Editing a nanobody against a bacterial cytidine deaminase

The site on this bacterial cytidine deaminase mixes charge with grease. A helix presents lysines and glutamates beside isoleucines, and neighbouring strands and loops add more of each. A binder has to cover the nonpolar patches without leaving charged groups buried and unpaired.

Target sequence: MNIEKLIKIAIENLKNSYSPYSKFKVSAVLETKEGELYTGVNIENASYPAGICAERVAIFKAISEGKKDFKRLVLIAEANNKLKIAYPCGICRQVLNEFKTNNFEIIVASSINNYKIYNIDELLPYSFGSKDMED

Starting nanobody: QVQLQESGGGLVQAGGSLRLSCAVSGIPISKITPYWYRQAPGKQRELVAIIKDDDSTNYADSAKGRFTISRDNTKNTVYLQMDNLKPEDTAVYYCNAFYDYRDYWGQGTQVTVSS

A model of the two together, with the target as the first chain:
């Protein structure tokens, strides 16, 4: 699936965001290497630490179905009826880092024609990860 | 089965206006996200406007303030009102519907803006 289609899917899912407190909607689309898609939206809570980011919803759905090989993650946000780029927060970058592969692309978009592509090492340099738990 | 048909293109002088229509059949437009794209000769197809199911809209920077996307769910039709047209708006304009992870395209309508 091309990046523009992934962004369109992310835009369609923005309406499912539960963001009554911030009014800041975020949508994520995770593509596996086999081409399977897992969507997520941010789900806020009145106790903010109990909320969950869109990218973690998407990743945890995939992991719960036994999928670990990720190709691309697309993120898009909307605030005040304007689509905008949203970068993953630090917690989400750490979660992405746990499941990274050499070709796992993180795409942050503000439209189907305006997006940036990163790998997780660019977003979380010198990270603590699974290699640090090995002998 | 899902079909899109654009109309309303033509030749217009700079500063003029056109209204494009996209008639959709095979699915209610209330269930899709309609897009307008355009493609100038020798260039990549570019997004012009989006209208989402809550009627919120987004525009390419080149279209902001001059173009308005709208829809009429009872006529199952999407519109693009283009005002203050410039020669650089010359392109084939395409209506697109995105549904069930698939793109559906119209045949396009030519818009030519003379100076």
């Amino acid at each position: 699936m091309n990046i523009e289609k992934l962004i369109k899917i992310a835009i369609e899912n923005l309406k499912n965001s539960y963001s009554p407190y911030s009014k800041f909607k975020v949508s994520a689309v995770l593509e596996t290497k086999e081409g399977e898609l897992y969507t997520g939206v941010n789900i806020e809570n009145a106790s903010y630490p109990a909320g969950i980011c869109a990218e973690r919803v998407a990743i945890f759905k995939a992991i719960s179905e036994g999928k670990k090989d990720f190709k691309r993650l697309v993120l898009i946000a909307e605030a005040n009826n304007k689509l905008k780029i949203a970068y993953p927060c630090g917690i989400c970058r750490q979660v992405l880092n746990e499941f990274k592969t050499n070709n796992f692309e993180i795409i942050v978009a503000s439209s189907i024609n305006n997006y940036k592509i990163y790998n997780i090492d660019e977003l979380l340099p010198y990270s603590f990860g699974s290699k640090d738990m090995e002998d | 089965q899902v079909q899109l048909q654009e109309s309303g293109g033509g030749l217009v002088q700079a500063g003029g206006s056109l209204r494009l229509s996209c008639a959709v059949s095979g699915i209610p437009i209330s269930k899709i996200t309609p897009y307008w794209y355009r493609q100038a000769p020798g260039k990549q197809r570019e997004l012009v406007a989006i209208i989402k199911d809550d009627d919120s809209t987004n525009y390419a920077d080149s279209a902001k303030g001059r173009f308005t996307i709208s829809r009429d769910n009872t006529k199952n039709t999407v519109y693009l009102q283009m005002d203050n047209l410039k020669p650089e708006d010359t392109a084939v304009y395409y209506c697109n519907a995105f549904y069930d992870y698939r793109d559906y395209w119209g045949q396009g309508t030519q818009v030519t803006v003379s100076s």

Residues are numbered sequentially along each chain, without an antibody numbering scheme. All structures and binding effects here are computed, not measured, and may be mistaken. Each candidate edits the parent, the best nanobody so far, and is compared with it.

The first candidate, N96G with F98G, is predicted to be strongly deleterious. In the parent's CDR3, Asn96 hydrogen bonds to target Lys8, and Phe98 lies against target Lys5, Lys8, Ile9 and Glu12. Glycines can supply neither interaction and loosen the loop, which may explain why no reliable binding pose emerges.

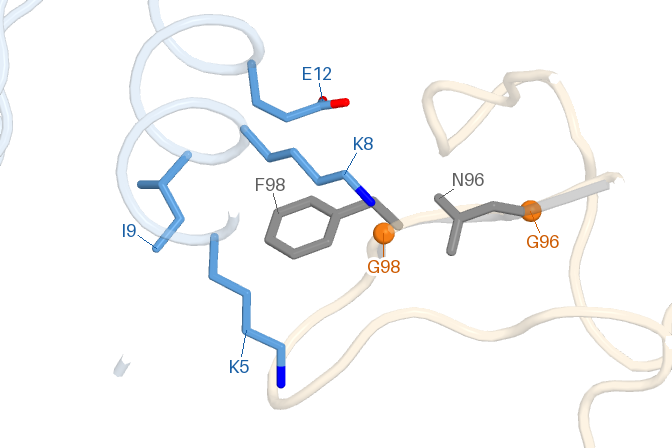
F98G and N96G overlaid on the parent's pose, with old side chains gray, new ones orange and target Lys5, Lys8, Ile9 and Glu12 blue. These views use one predicted model apiece and draw its polar contacts as dashes; the description keeps to bonds found in a majority of the models.

Pairing T57G with N96P is expected to reduce affinity sharply. Thr57 in CDR2 only grazes target Asn81, whereas proline at 96 removes the hydrogen-bonding side chain and constrains the backbone. The complex cannot be modelled with confidence, and either edit could be responsible.

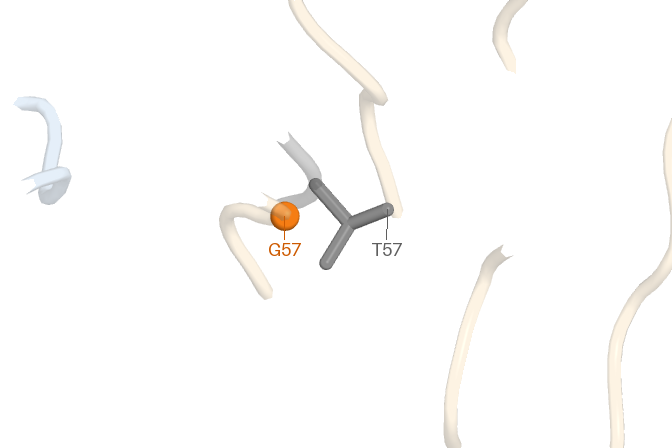
T57G, with no target residue near enough to be drawn.

S56V and N58Q, both in CDR2, are predicted to be strongly beneficial. Ser56 merely brushes target Asn81, but valine nestles against Glu78, Asn81 and Lys82. Asn58 rests on target Leu83, while the longer glutamine hydrogen bonds to the Ser110 backbone and meets Ser111. Binder Asp54 gains a salt bridge to target Lys25 as Asp53 loses one to Lys15. A closer CDR2 fit probably explains the gain, and this candidate becomes the parent.

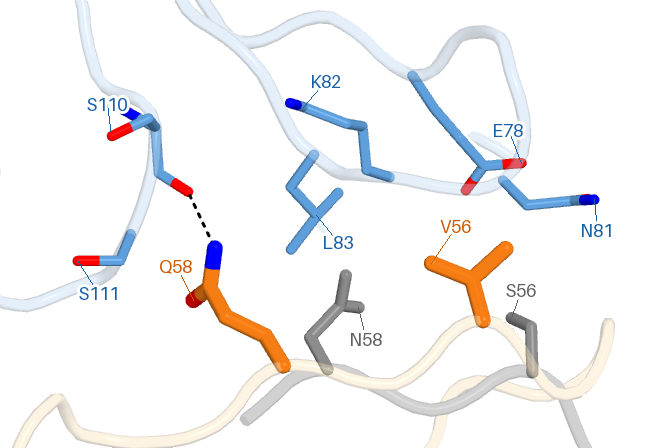
N58Q and S56V with target Glu78, Asn81, Lys82, Leu83, Ser110 and Ser111.

D53Q with Y99R is expected to reduce affinity greatly. CDR2 position 53 trades contact with target Lys15 for a hydrogen bond to Glu12, and CDR3 position 99 makes no lasting contact before or after. The contacts explain little, though added positive charge may suit this lysine-rich site poorly.

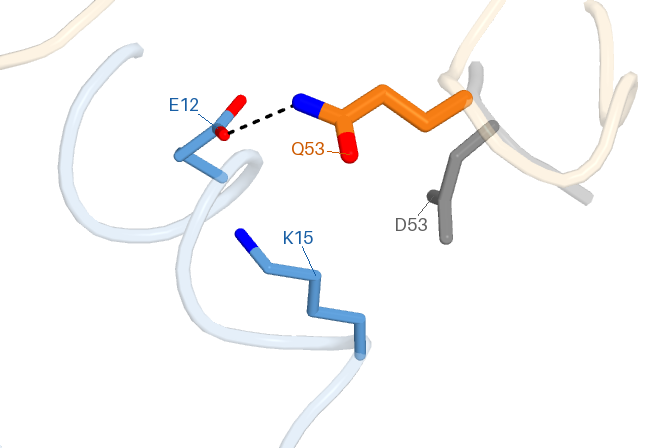
D53Q with target Glu12 and Lys15.

Combining Y35D and D53W is predicted to be highly deleterious. Tyr35 in CDR1 covers target Lys8 and Ile112, which a short, charged aspartate is unlikely to do, and tryptophan may crowd target Lys15. The model finds no dependable pose, so both explanations are tentative.

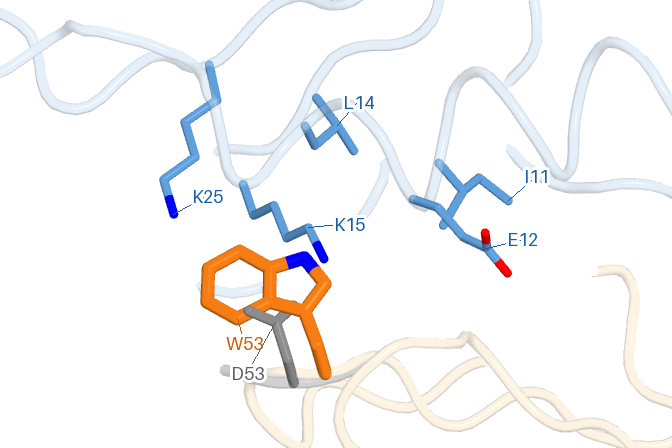
D53W with target Ile11, Glu12, Leu14, Lys15 and Lys25.

The CDR3 edits Y101F and D103N are expected to reduce affinity substantially, and the pose becomes uncertain. Tyr101 lies on target Ile9 and Leu37 and has a backbone-mediated hydrogen bond with Lys5, while Asp103 forms a salt bridge with target Lys8. The edits remove a hydroxyl and a charge, and the lost ion pair is a plausible cause.

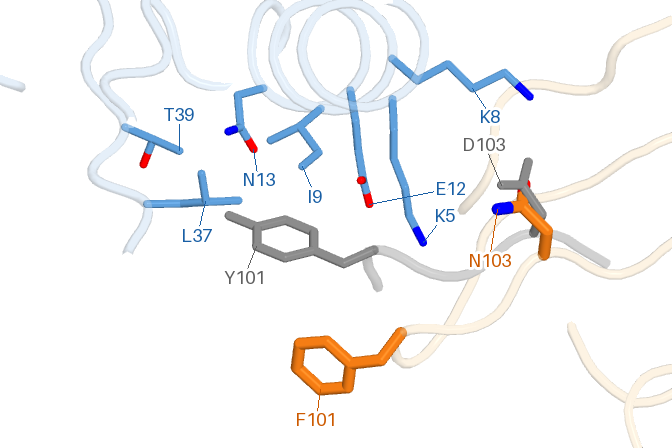
Y101F and D103N overlaid on the parent's pose, with target residues including Lys5, Lys8, Ile9 and Leu37.

K52V with N96I is predicted to be deleterious. In CDR2, valine keeps the contacts of Lys52 with target Ile11 and Leu83 but gives up its salt bridge to Glu78. Isoleucine at 96 cannot hydrogen bond to target Lys8, and the binder's Asp54 loses target Lys25. Polar pairings disappear with little to replace them.

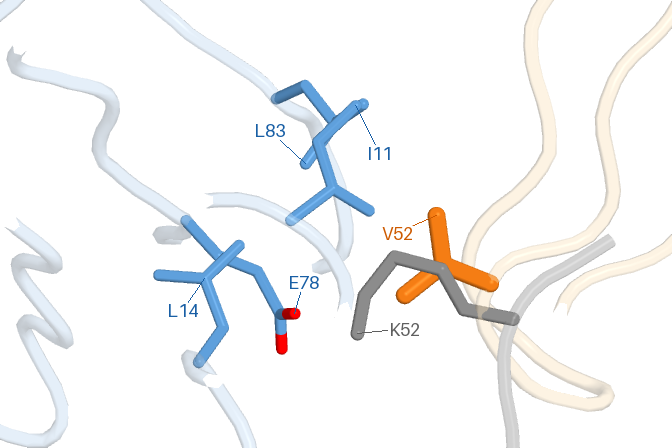
K52V with target Ile11, Leu14, Glu78 and Leu83.

For N96Y with Y101K, the predicted effect is strongly deleterious. Tyr96 preserves the hydrogen bond to target Lys8 and adds packing, but Lys101 leaves the nonpolar patch of target Ile9 and Leu37. Binder Asp103 also switches from target Lys8 to Lys5. Uncovering that patch seems the likeliest cost.

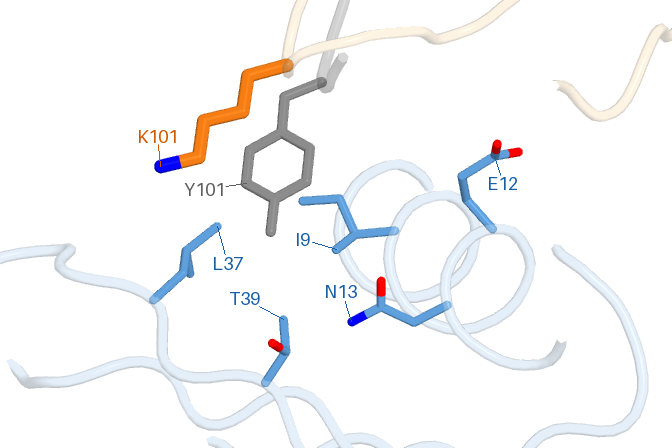
Y101K with target residues including Ile9, Glu12 and Leu37.

Together, D53Q and Y101R are expected to reduce affinity by a wide margin. Arginine still covers target Ile9 and Leu37, though the hydrogen bond with Lys5 goes. Gln53 makes only glancing contact with target Lys15, and binder Val56 and Gln58 slip off target Lys82 and Ser111, suggesting a less well seated CDR2.

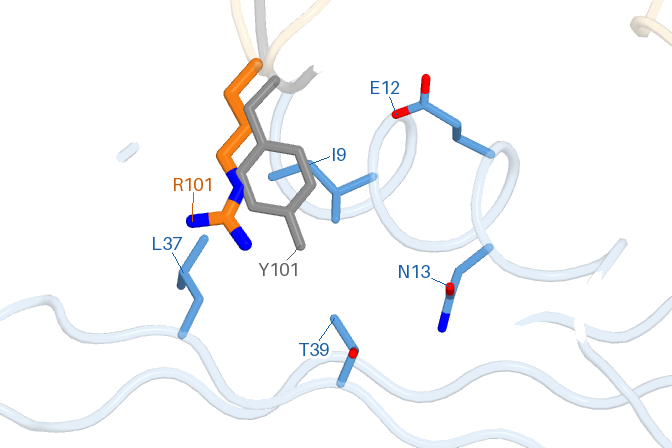
Y101R with target residues including Ile9, Glu12 and Leu37.

With D100N as its partner, Y101R is predicted to be neutral. Arg101 again lies on target Ile9 and Leu37. In CDR3, Asp100 has no persistent contact, while asparagine just reaches target Glu12. Arginine can therefore be accommodated, although its partner may be offsetting a cost. The parent stays.

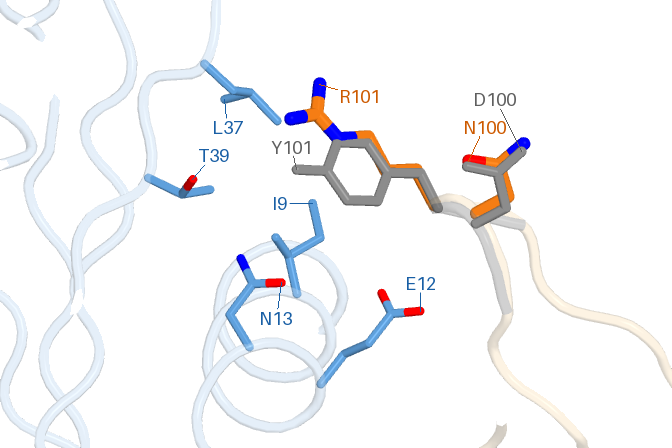
Y101R and D100N with target residues including Ile9, Glu12 and Leu37.

V56I and F98L are expected to reduce affinity. Leucine touches target Lys5, Lys8 and Ile9 as phenylalanine does, but isoleucine loses target Lys82, and binder Asp54 loses its salt bridge to Lys25. Even conservative swaps can matter, here perhaps by shifting CDR2 or by replacing a broad, flat ring.

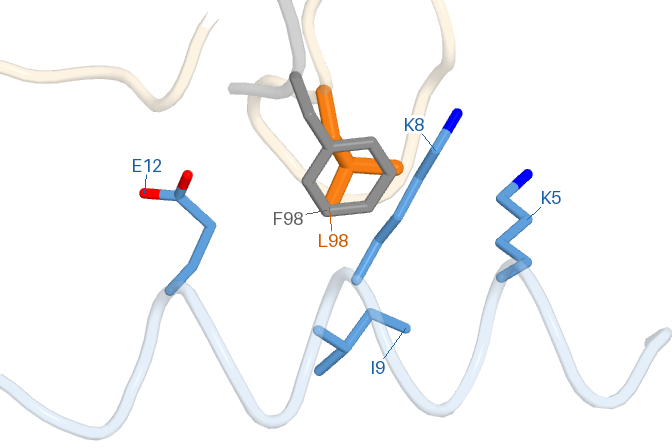
F98L with target Lys5, Lys8, Ile9 and Glu12.

The pair K52L and D100N is expected to enhance affinity. Leu52 gives up the salt bridge to target Glu78 and the contact with Ile11, and lies against Glu78 and Leu83. Asn100 gains a backbone-mediated hydrogen bond with target Glu12. Leucine may be easier to bury than lysine, and a neutral amide may sit more comfortably near glutamate, but their shares cannot be separated. Both carry forward into the new parent.

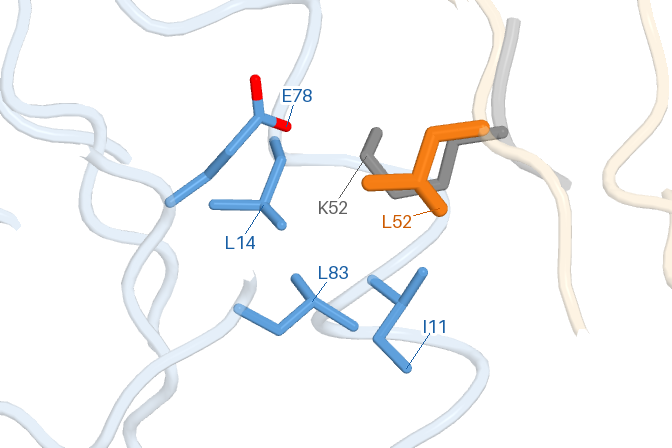
K52L with target Ile11, Leu14, Glu78 and Leu83.

D53Q with D54S is predicted to be neutral, leaving the parent in place. Gln53 keeps contact with target Lys15. Ser54 forfeits the salt bridge to target Lys25 but replaces an acid-to-acid approach to Glu78 with a hydrogen bond, so the effects may cancel. Glutamine at 53 is thus tolerated in this setting.

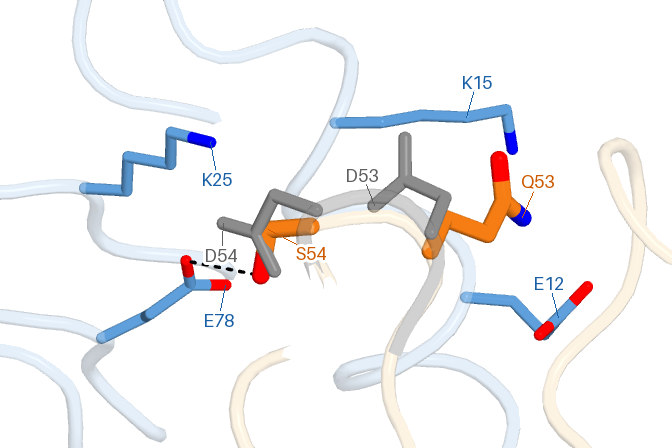
D54S and D53Q with target Glu12, Lys15, Lys25 and Glu78.

A large reduction in affinity is expected from Q58F with N100R. Phenylalanine rests on target Leu83 and Ser111 but lacks the amide that bonds to the Ser110 backbone. Arg100 only skims target Glu12, and binder Ile50 loses target Ile11. Added bulk apparently fails to repay the lost hydrogen bonds.

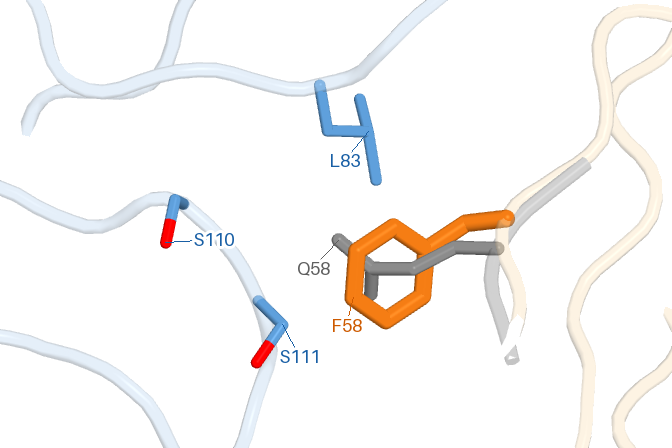
Q58F with target Leu83, Ser110 and Ser111.

T33M with F98Y is predicted to be severely deleterious, with no trustworthy pose. Thr33 in CDR1 lightly touches target Ile11 and Glu12, and Phe98 sits against the same helix. A longer methionine or an added hydroxyl might not fit there.

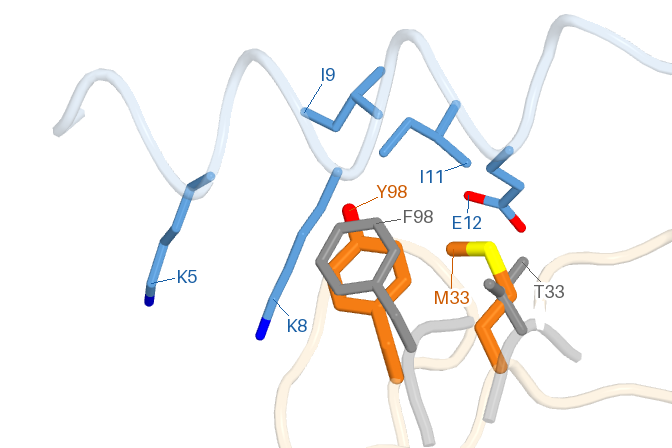
F98Y and T33M with target Lys5, Lys8, Ile9, Ile11 and Glu12.

D54A with F98M is expected to reduce affinity. Alanine loses the salt bridge to target Lys25 and, unlike serine, offers Glu78 no hydrogen bond. Methionine retains target Lys5, Lys8 and Ile9 but misses Glu12, and binder Val56 loses target Lys82. Either edit could account for the decline.

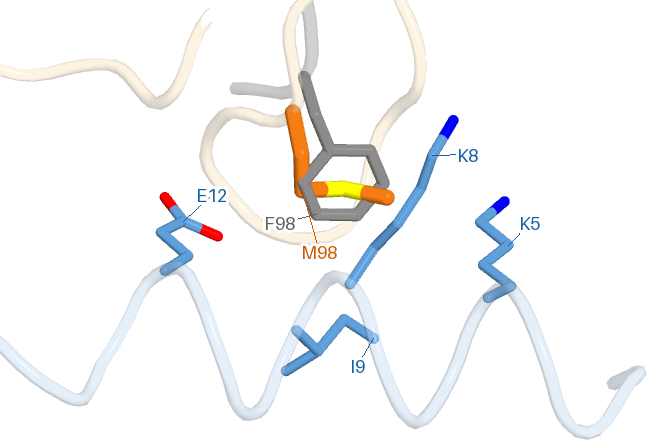
F98M with target Lys5, Lys8, Ile9 and Glu12.

The best design overall carries K52L, S56V, N58Q and D100N. It has a confidently modelled interface and is predicted to bind far better than the starting nanobody.

Final nanobody: QVQLQESGGGLVQAGGSLRLSCAVSGIPISKITPYWYRQAPGKQRELVAIILDDDVTQYADSAKGRFTISRDNTKNTVYLQMDNLKPEDTAVYYCNAFYNYRDYWGQGTQVTVSS

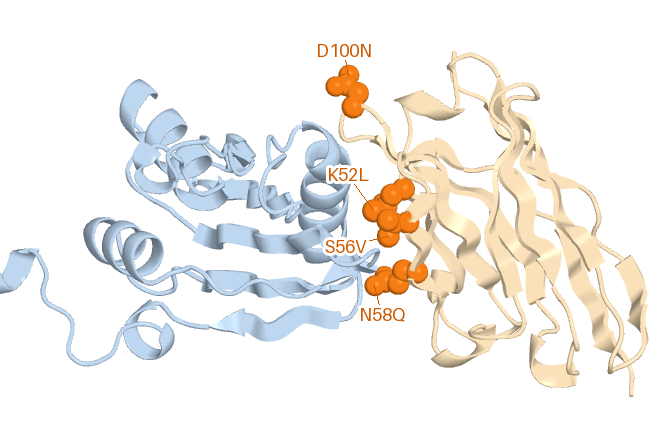
The final complex, with the target pale blue, the binder pale orange and side chains that differ from the start as orange spheres.

Because the edits come in pairs, preferences at single positions are inferences. Along the target helix, the predictions favor keeping binder Phe98 against Ile9 and its charged neighbours, and Tyr101 or another broad side chain over Ile9 and Leu37. Target Lys8 is met by hydrogen bonds from binder Asn96 and framework Tyr37, a charge from Asp103 and the ring of Tyr35. Both tyrosines join framework Leu47 against target Ile112.

In CDR2, the predictions favor aliphatic Leu52 and compact Val56 around target Glu78, Gln58 reaching the Ser110 backbone, and a polar partner at 54 for target Lys25 or Glu78. In CDR3, they favor neutral Asn100 near target Glu12. They argue against replacing Phe98, stripping Lys8 of its polar partners, uncovering the Ile9 and Leu37 patch, and trading well-placed hydrogen bonds for bulk.